Reading a minibinder interface on a phosphate transport regulator

A phenylalanine sits on a loop between helices of our target, a phosphate transport regulator from Sulfolobaceae. Beside it runs a largely hydrophobic helical surface with charged residues at its edges, and this is the site for an 81-residue minibinder. Nothing here is measured at the bench: every structure and outcome comes from a model that predicts structures.

Target sequence: MGEDIKTACETLKQLFLGAIYNNEDAVSSNLVKIKTITEKIAMAREEILELLYGGAFLPDFKEAMVMLTQALYHTSTSIKDSARSLASRKPSEKCIISIRESLLSYLSLIQEASEKVILMLSTLSRDMQEALKVGREIQMLERAGDDMKDTLITKLYELEKEIDLITILQMRDVIFFLDDILDSMEDATLSVEILYATLKA

Starting binder: MSSSEIIEDAAQILFNLYPKKKEKELAEEIVEAIEEADTDDYDELKEIILETIEESDLDEDEKEDIKKDFLAIVRIVELLN

That phenylalanine is the target's Phe57. At the start, the binder's fourth helix lies along Phe57, Leu51 and Ile48 of the target, while its first helix reaches Phe61, Ser125, Arg126 and Leu199. In each round, a script makes substitutions in the running best, and the result is compared with it. Substituted residues always belong to the binder.

Round 1. Problem: What happens with valine in place of Ile34? Solution: The calculation has no real preference. Position 34 lies in the second helix, and neither side chain keeps up any contact with the target. Trimming one carbon here leaves the starting design as the running best.

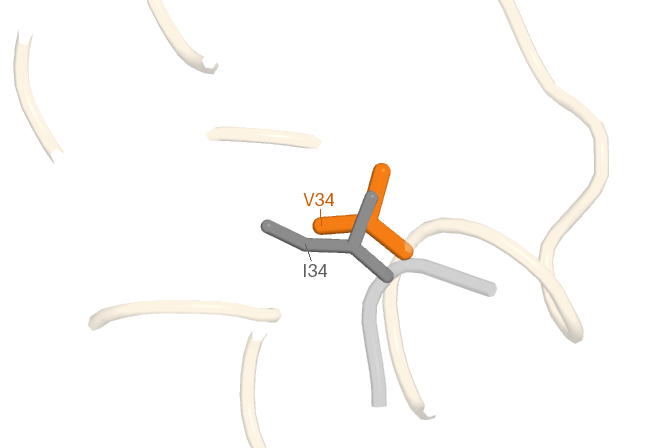
Valine in place of Ile34, with the old side chain gray and the new one orange; target residues, blue in these close-ups, are too distant to appear here. Dashes in these pictures mark polar contacts in a single prediction; only those that persist from model to model count as bonds in the text.

Round 2. Problem: How does the binder fare with serine in place of both Asp9 and Gln12, and tyrosine in place of Ile76? Solution: The set is strongly disfavored by the calculation and is dropped. Ile76, in the fourth helix, nestles among the target's Ile48, Leu51 and Leu52. Tyrosine keeps Ile48 but trades the leucines for Met65. In the first helix, Ser9 retains a hydrogen bond to the target's Ser125 but gives up the salt bridge to Arg126, while Ser12 bonds to the Ser125 backbone. The binder's Met1, Glu5 and Ala72 also lose contacts, though its Leu80 gains the target's Leu121. A bulky ring may fit poorly in a spot that suits isoleucine, but the three substitutions are not separated here.

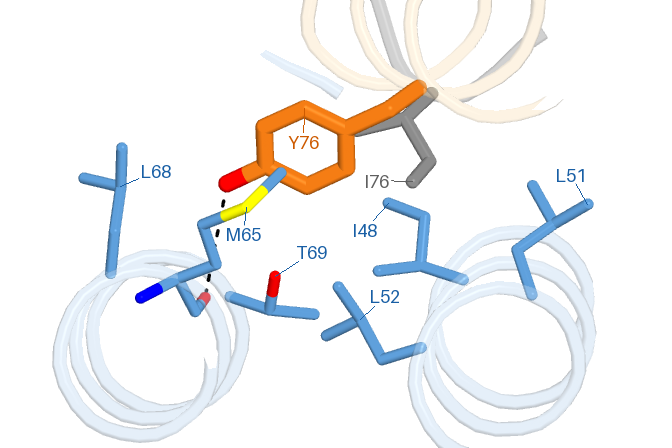
Tyrosine in place of Ile76, with the target's Ile48, Leu51, Leu52 and Met65 among the residues drawn.

Round 3. Problem: What comes of arginine in place of the binder's Met1? Solution: The outcome is essentially unchanged, and methionine stays. At the tip of the chain it leans on the target's Ser122, whereas arginine finds no lasting partner. The binder's Leu17 also slips off the target's Phe57. Neither loss registers, which suggests that the terminal contact contributes little.

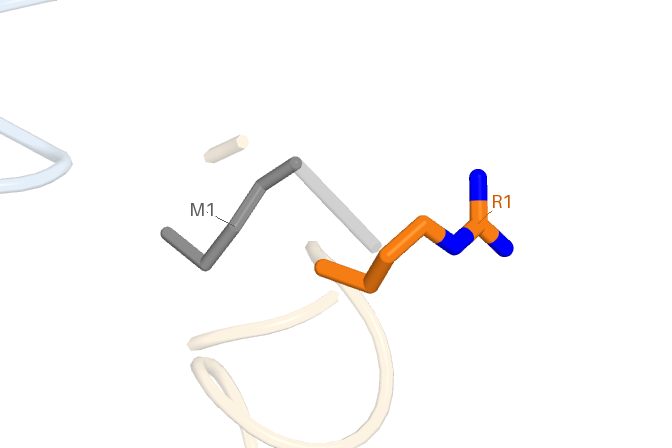
Arginine in place of Met1, with the old binder laid onto the new pose and no target residue near enough to draw.

Round 4. Problem: What about threonine in place of Gln12, histidine in place of Ile13 and asparagine in place of Asp69? Solution: The calculation rates this about level with the running best, so it is not kept. The binder shifts on the target. Thr12 gives up a glancing touch on Ser125, and His13 meets the target's Leu58 and Leu199 where isoleucine met Phe61 and Ser125. Asn69 preserves the hydrogen bond to the target's Ala56 backbone but leaves Phe57. The binder's Asp9 lets go of Ser125, while its Glu5 gains backbone hydrogen bonds and comes close to the like-charged Asp127 of the target. Gains and losses may simply cancel.

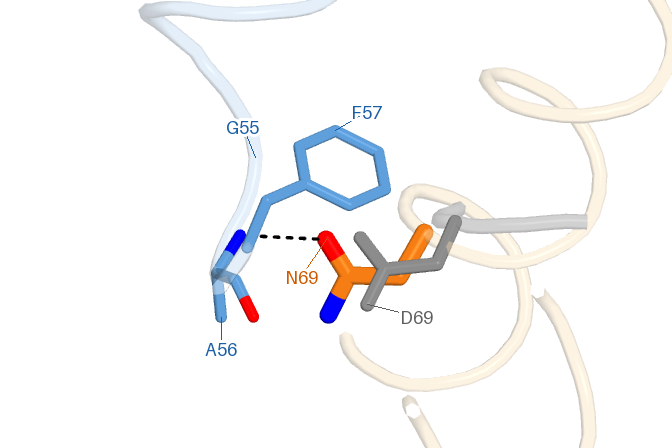
Asparagine in place of Asp69, beside the target's Gly55, Ala56 and Phe57.

Round 5. Problem: Where do alanine in place of Glu5, methionine in place of Leu17 and isoleucine in place of Leu80 leave the design? Solution: They are neither favored nor disfavored, and the running best stands. Glu5 rests against the target's Arg126, which Ala5 still reaches through a backbone hydrogen bond. Met17 keeps the target's Phe57 and Phe61 and exchanges Leu199 for Leu58. Ile80 holds the leucine's contacts with the target's Gly2, Ile48 and Leu68 and adds Leu72. Positions 17 and 80 both appear to accept another nonpolar side chain of similar size.

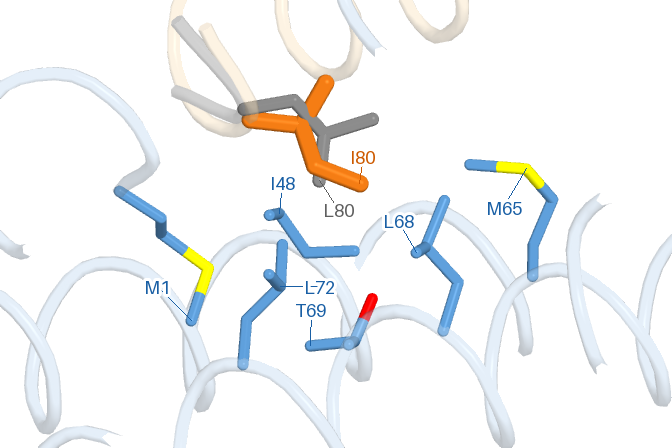
Isoleucine in place of Leu80, with the target's Ile48, Leu68 and Leu72 among its neighbors.

Round 6. Problem: What follows from aspartate in place of Asn16, asparagine in place of Asp69 and leucine in place of Ile73? Solution: The calculation favors this combination, and it becomes the running best. Asp16 stays against the target's Leu199, and its negative charge adds a salt bridge to Lys200. Asn69 keeps the hydrogen bond to the target's Ala56 backbone and now rests on both Ala56 and Phe57. Leu73, branched farther from the backbone than isoleucine, spans Phe57 and Phe61 where Ile73 met only Phe57. The charge pair and the fuller aromatic contact are both plausible causes, but no substitution can claim the gain alone. In this design the binder's Glu5 also forms a salt bridge with the target's Arg126.

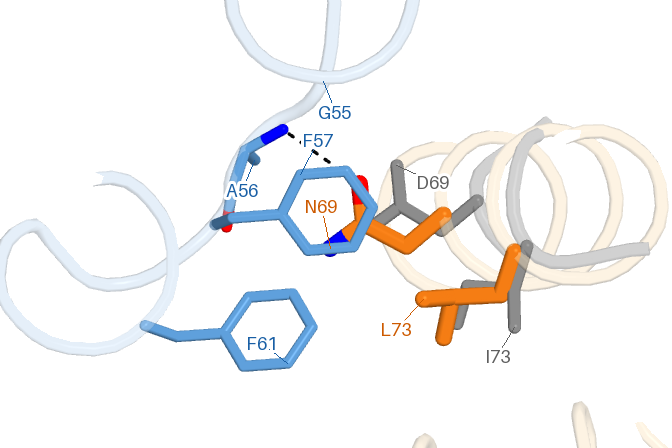
Asparagine in place of Asp69 and leucine in place of Ile73, next to the target's Ala56, Phe57 and Phe61.

Round 7. Problem: What is the effect of lysine in place of Glu5, asparagine in place of Asp9 and histidine in place of Arg75? Solution: The trio is disfavored and set aside. Each substitution removes a salt bridge. Lys5 only grazes the target's Arg126, whose charge it now shares. Asn9 loses Arg126 along with the hydrogen bond to Ser125, though it still touches the serine. In the fourth helix, His75 keeps the target's Leu51 but no longer reaches Glu47. The combined loss of charge pairing is a likely explanation, although the share of each position is unknown.

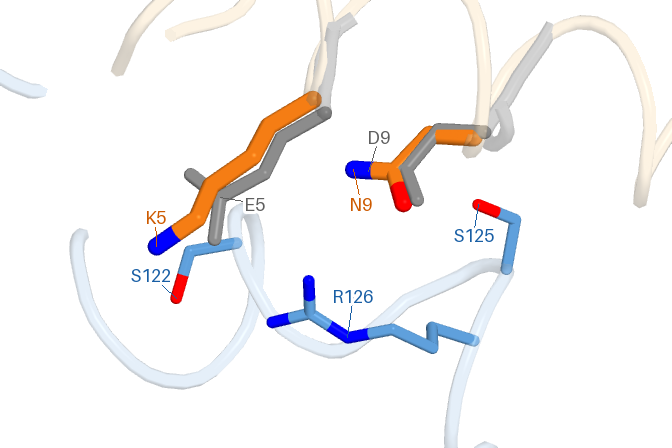
Asparagine in place of Asp9 and lysine in place of Glu5, facing the target's Ser122, Ser125 and Arg126.

Round 8. Problem: How does the design respond to phenylalanine in place of both Glu5 and Leu79, and tyrosine in place of Leu80? Solution: The calculation disfavors these rings, and none is kept. Phe79 adds the target's Leu51 to its existing neighbors. Tyr80 spreads onto the target's Met1, Met65 and Leu72, with hydrogen bonds to Thr69 and the Met65 backbone. Meanwhile, Phe5 forfeits the Arg126 salt bridge, the binder's Arg75 lies less closely against Glu47, and its Asn81 loses a backbone hydrogen bond to the target's Glu3. The rings may crowd the end of the helix, or the lost charge may matter. Either way, extra contacts do not guarantee a better design.

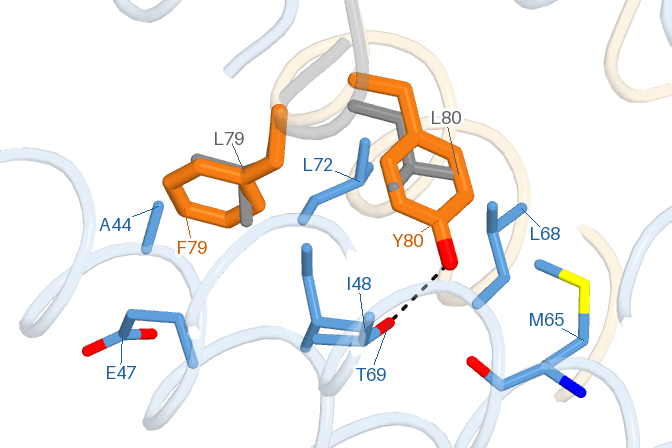
Tyrosine in place of Leu80 and phenylalanine in place of Leu79, near the target's Ala44, Ile48, Met65 and Thr69.

Round 9. Problem: What does serine in place of Asp9 do by itself? Solution: It makes no appreciable difference, and aspartate remains. Serine's hydroxyl can serve as a hydrogen-bonding group, and the bond to the target's Ser125 survives, while the Arg126 salt bridge and the close packing go. That bridge seems dispensable, perhaps because the binder's Glu5 still pairs with the same arginine. This also points suspicion in round 2 toward the other two substitutions.

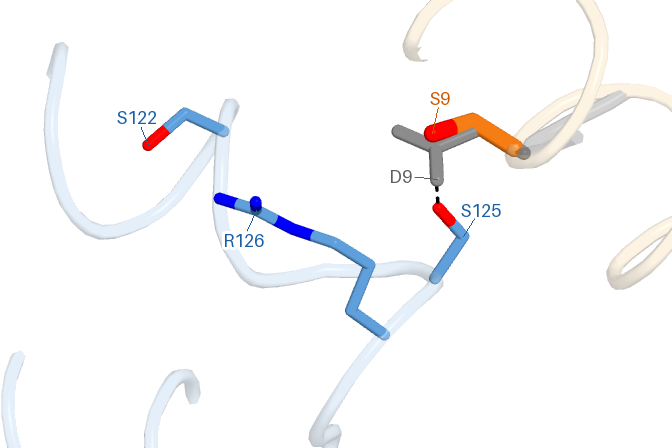
Serine in place of Asp9, opposite the target's Ser122, Ser125 and Arg126.

Round 10. Problem: What happens with aspartate in place of Glu5, serine in place of Asp9 and glycine in place of Leu17? Solution: This version is disfavored by the calculation and discarded. The shorter Asp5 keeps the salt bridge to the target's Arg126 without lying against it, and Ser9 behaves as before. Leu17 covers the target's Phe57, Phe61 and Leu199, whereas glycine merely brushes Leu58. Glycine removes that nonpolar cover and tends to weaken helices, so it is the leading suspect, though it is not tested alone.

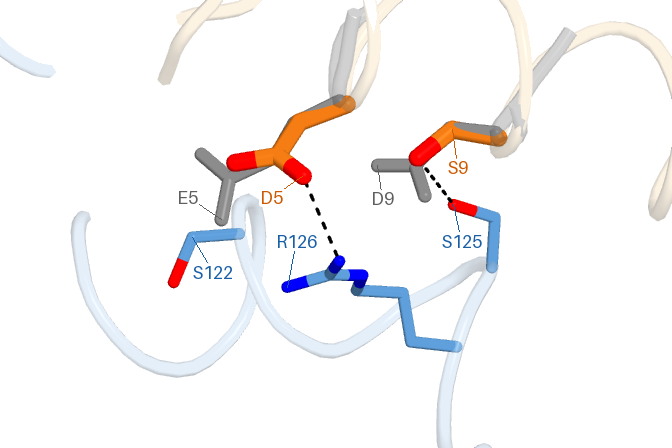
Serine in place of Asp9 and aspartate in place of Glu5, with the target's Ser122, Ser125 and Arg126.

Round 11. Problem: What about leucine in place of Glu8? Solution: The substitution is favored and joins the running best. Neither residue has a persistent contact with the target, so the contacts do not explain the gain. Leucine suits helices and removes a charge from an acidic stretch, so it might steady the first helix, but that is conjecture.

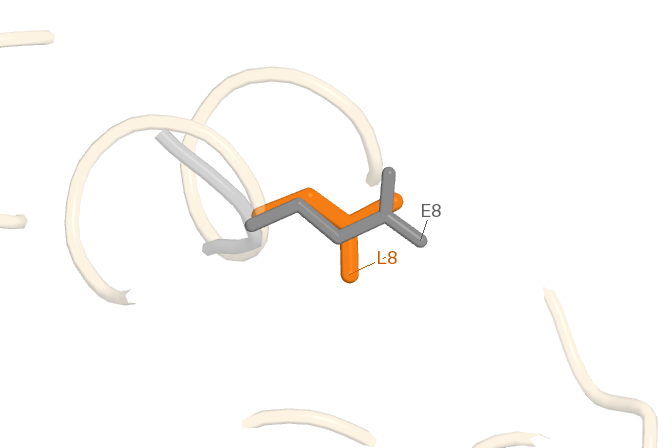
Leucine in place of Glu8, with no target residue close enough to show.

Round 12. Problem: How do serine in place of Asp9, leucine in place of Ala27 and aspartate in place of Glu32 work out? Solution: The calculation disfavors them, leaving the running best intact. Ser9 again keeps only its hydrogen bond to the target's Ser125, and the binder's Gln12 loses its contact with that serine. Positions 27 and 32 lie in the second helix, off the interface. Since Ser9 alone is neutral in round 9, the cost may arise within the binder, from leucine's bulk or aspartate's weaker helix preference.

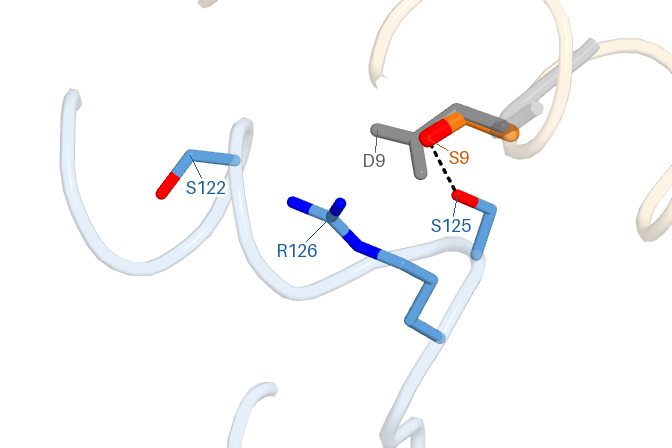
Serine in place of Asp9, near the target's Ser122, Ser125 and Arg126.

Round 13. Problem: What comes of lysine in place of Gln12? Solution: Lysine is disfavored, so glutamine stays. Both side chains rest on the target's Ser125, and the differences lie elsewhere. The binder's Asp16 loses its salt bridge to Lys200 and its Leu80 leaves the target's Leu68, while its Asp65 gains a contact with Ala56. One helical turn from Asp16, the new lysine may compete for that acid, and it also brings positive charge toward the target's Arg126.

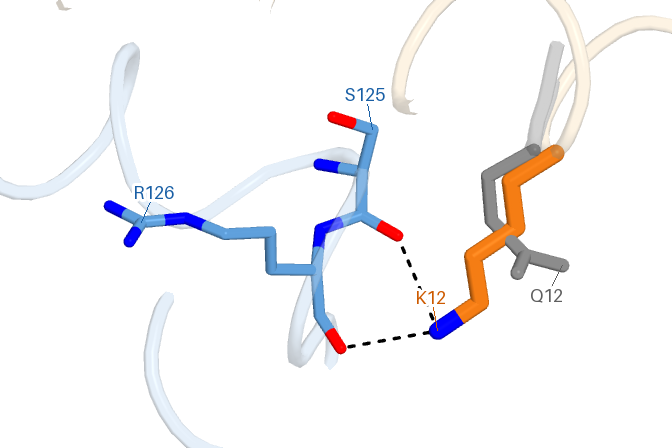
Lysine in place of Gln12, beside the target's Ser125 and Arg126.

Round 14. Problem: What is the result of serine in place of Asp9, tyrosine in place of Phe15 and phenylalanine in place of Lys46? Solution: The set is disfavored by the calculation and is not carried forward. Ser9 once more holds the target's Ser125 and releases Arg126. Position 15, in the first helix, and position 46, in the third, stay clear of the target before and after. An effect on the binder's own fold is possible, but the contacts cannot settle it.

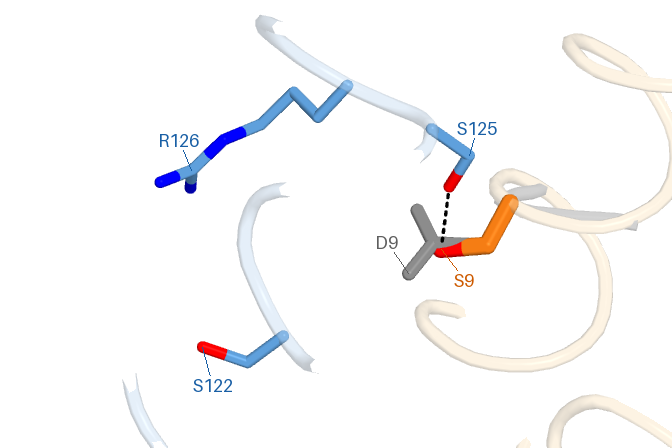
Serine in place of Asp9, shown with the target's Ser122, Ser125 and Arg126.

Round 15. Problem: What follows from leucine in place of Ala11, valine in place of Glu23 and valine in place of Ile49? Solution: The calculation is indifferent, and the running best is retained. These positions lie in the first, second and third helices, and none engages the target in either form. Adding a leucine off the interface evidently does not always repeat the gain of round 11.

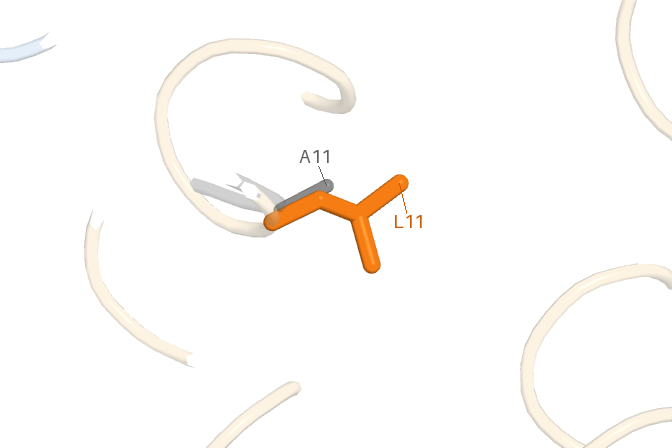
Leucine in place of Ala11, with no target residue within drawing range.

Round 16. Problem: How does the binder fare with valine in place of Ile7? Solution: It comes out about even, and isoleucine is kept. Neither side chain at this first-helix position holds on to the target. The binder's Asp65 picks up a contact with the target's Ala56, without evident benefit.

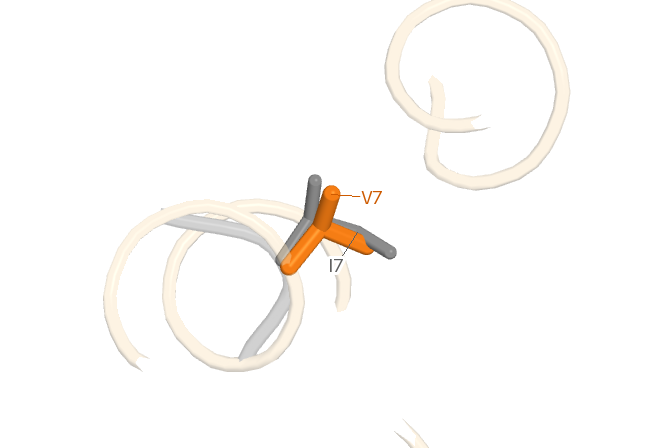
Valine in place of Ile7, with no target residue near enough to appear.

The overall best is the design from round 11, carrying Leu8, Asp16, Asn69 and Leu73. The calculation strongly favors it over the start and is confident in its predicted interface.

Final binder: MSSSEIILDAAQILFDLYPKKKEKELAEEIVEAIEEADTDDYDELKEIILETIEESDLDEDEKEDIKKNFLALVRIVELLN

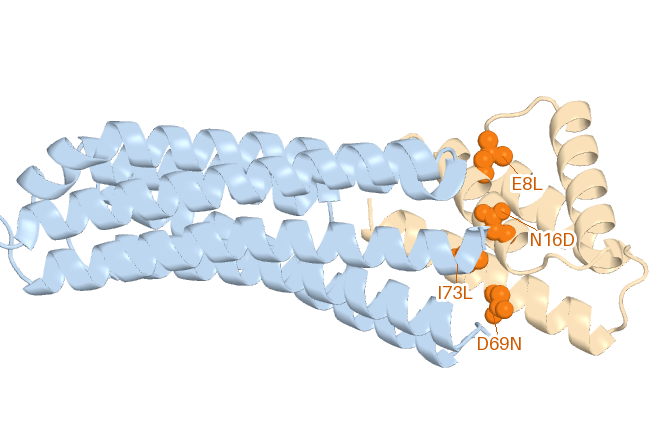
The whole final complex, with the target pale blue, the binder pale orange and the side chains that differ from the start as orange spheres.

So what does this target want? The predictions favor a nonpolar center, with the binder's Ile13, Leu17, Ala72 and Leu73 around the target's Phe57 and Phe61, and its Ile76, Leu79 and Leu80 along the surface around Ile48. Medium-sized aliphatic side chains suit positions 17, 73, 76, 79 and 80. Backbone hydrogen bonds fasten both ends of this region: the binder's Lys68 and Asn69 reach the target's loop at Gly54 and Ala56, and its last three residues pair with the target's first three.

At the rim, the favored design matches charges, with Asp16 facing the target's Lys200, Glu5 and Asp9 facing Arg126, and Arg75 facing Glu47. Position 9 can make do with a serine that hydrogen-bonds to Ser125. The clearest thing to avoid is lysine at position 12. With less certainty, since they come in groups, the predictions also argue against aromatic rings at 76, 79 and 80, glycine at 17, and removing several salt bridges at once. Positions off the interface deserve attention too, as the predicted gain from Leu8 shows.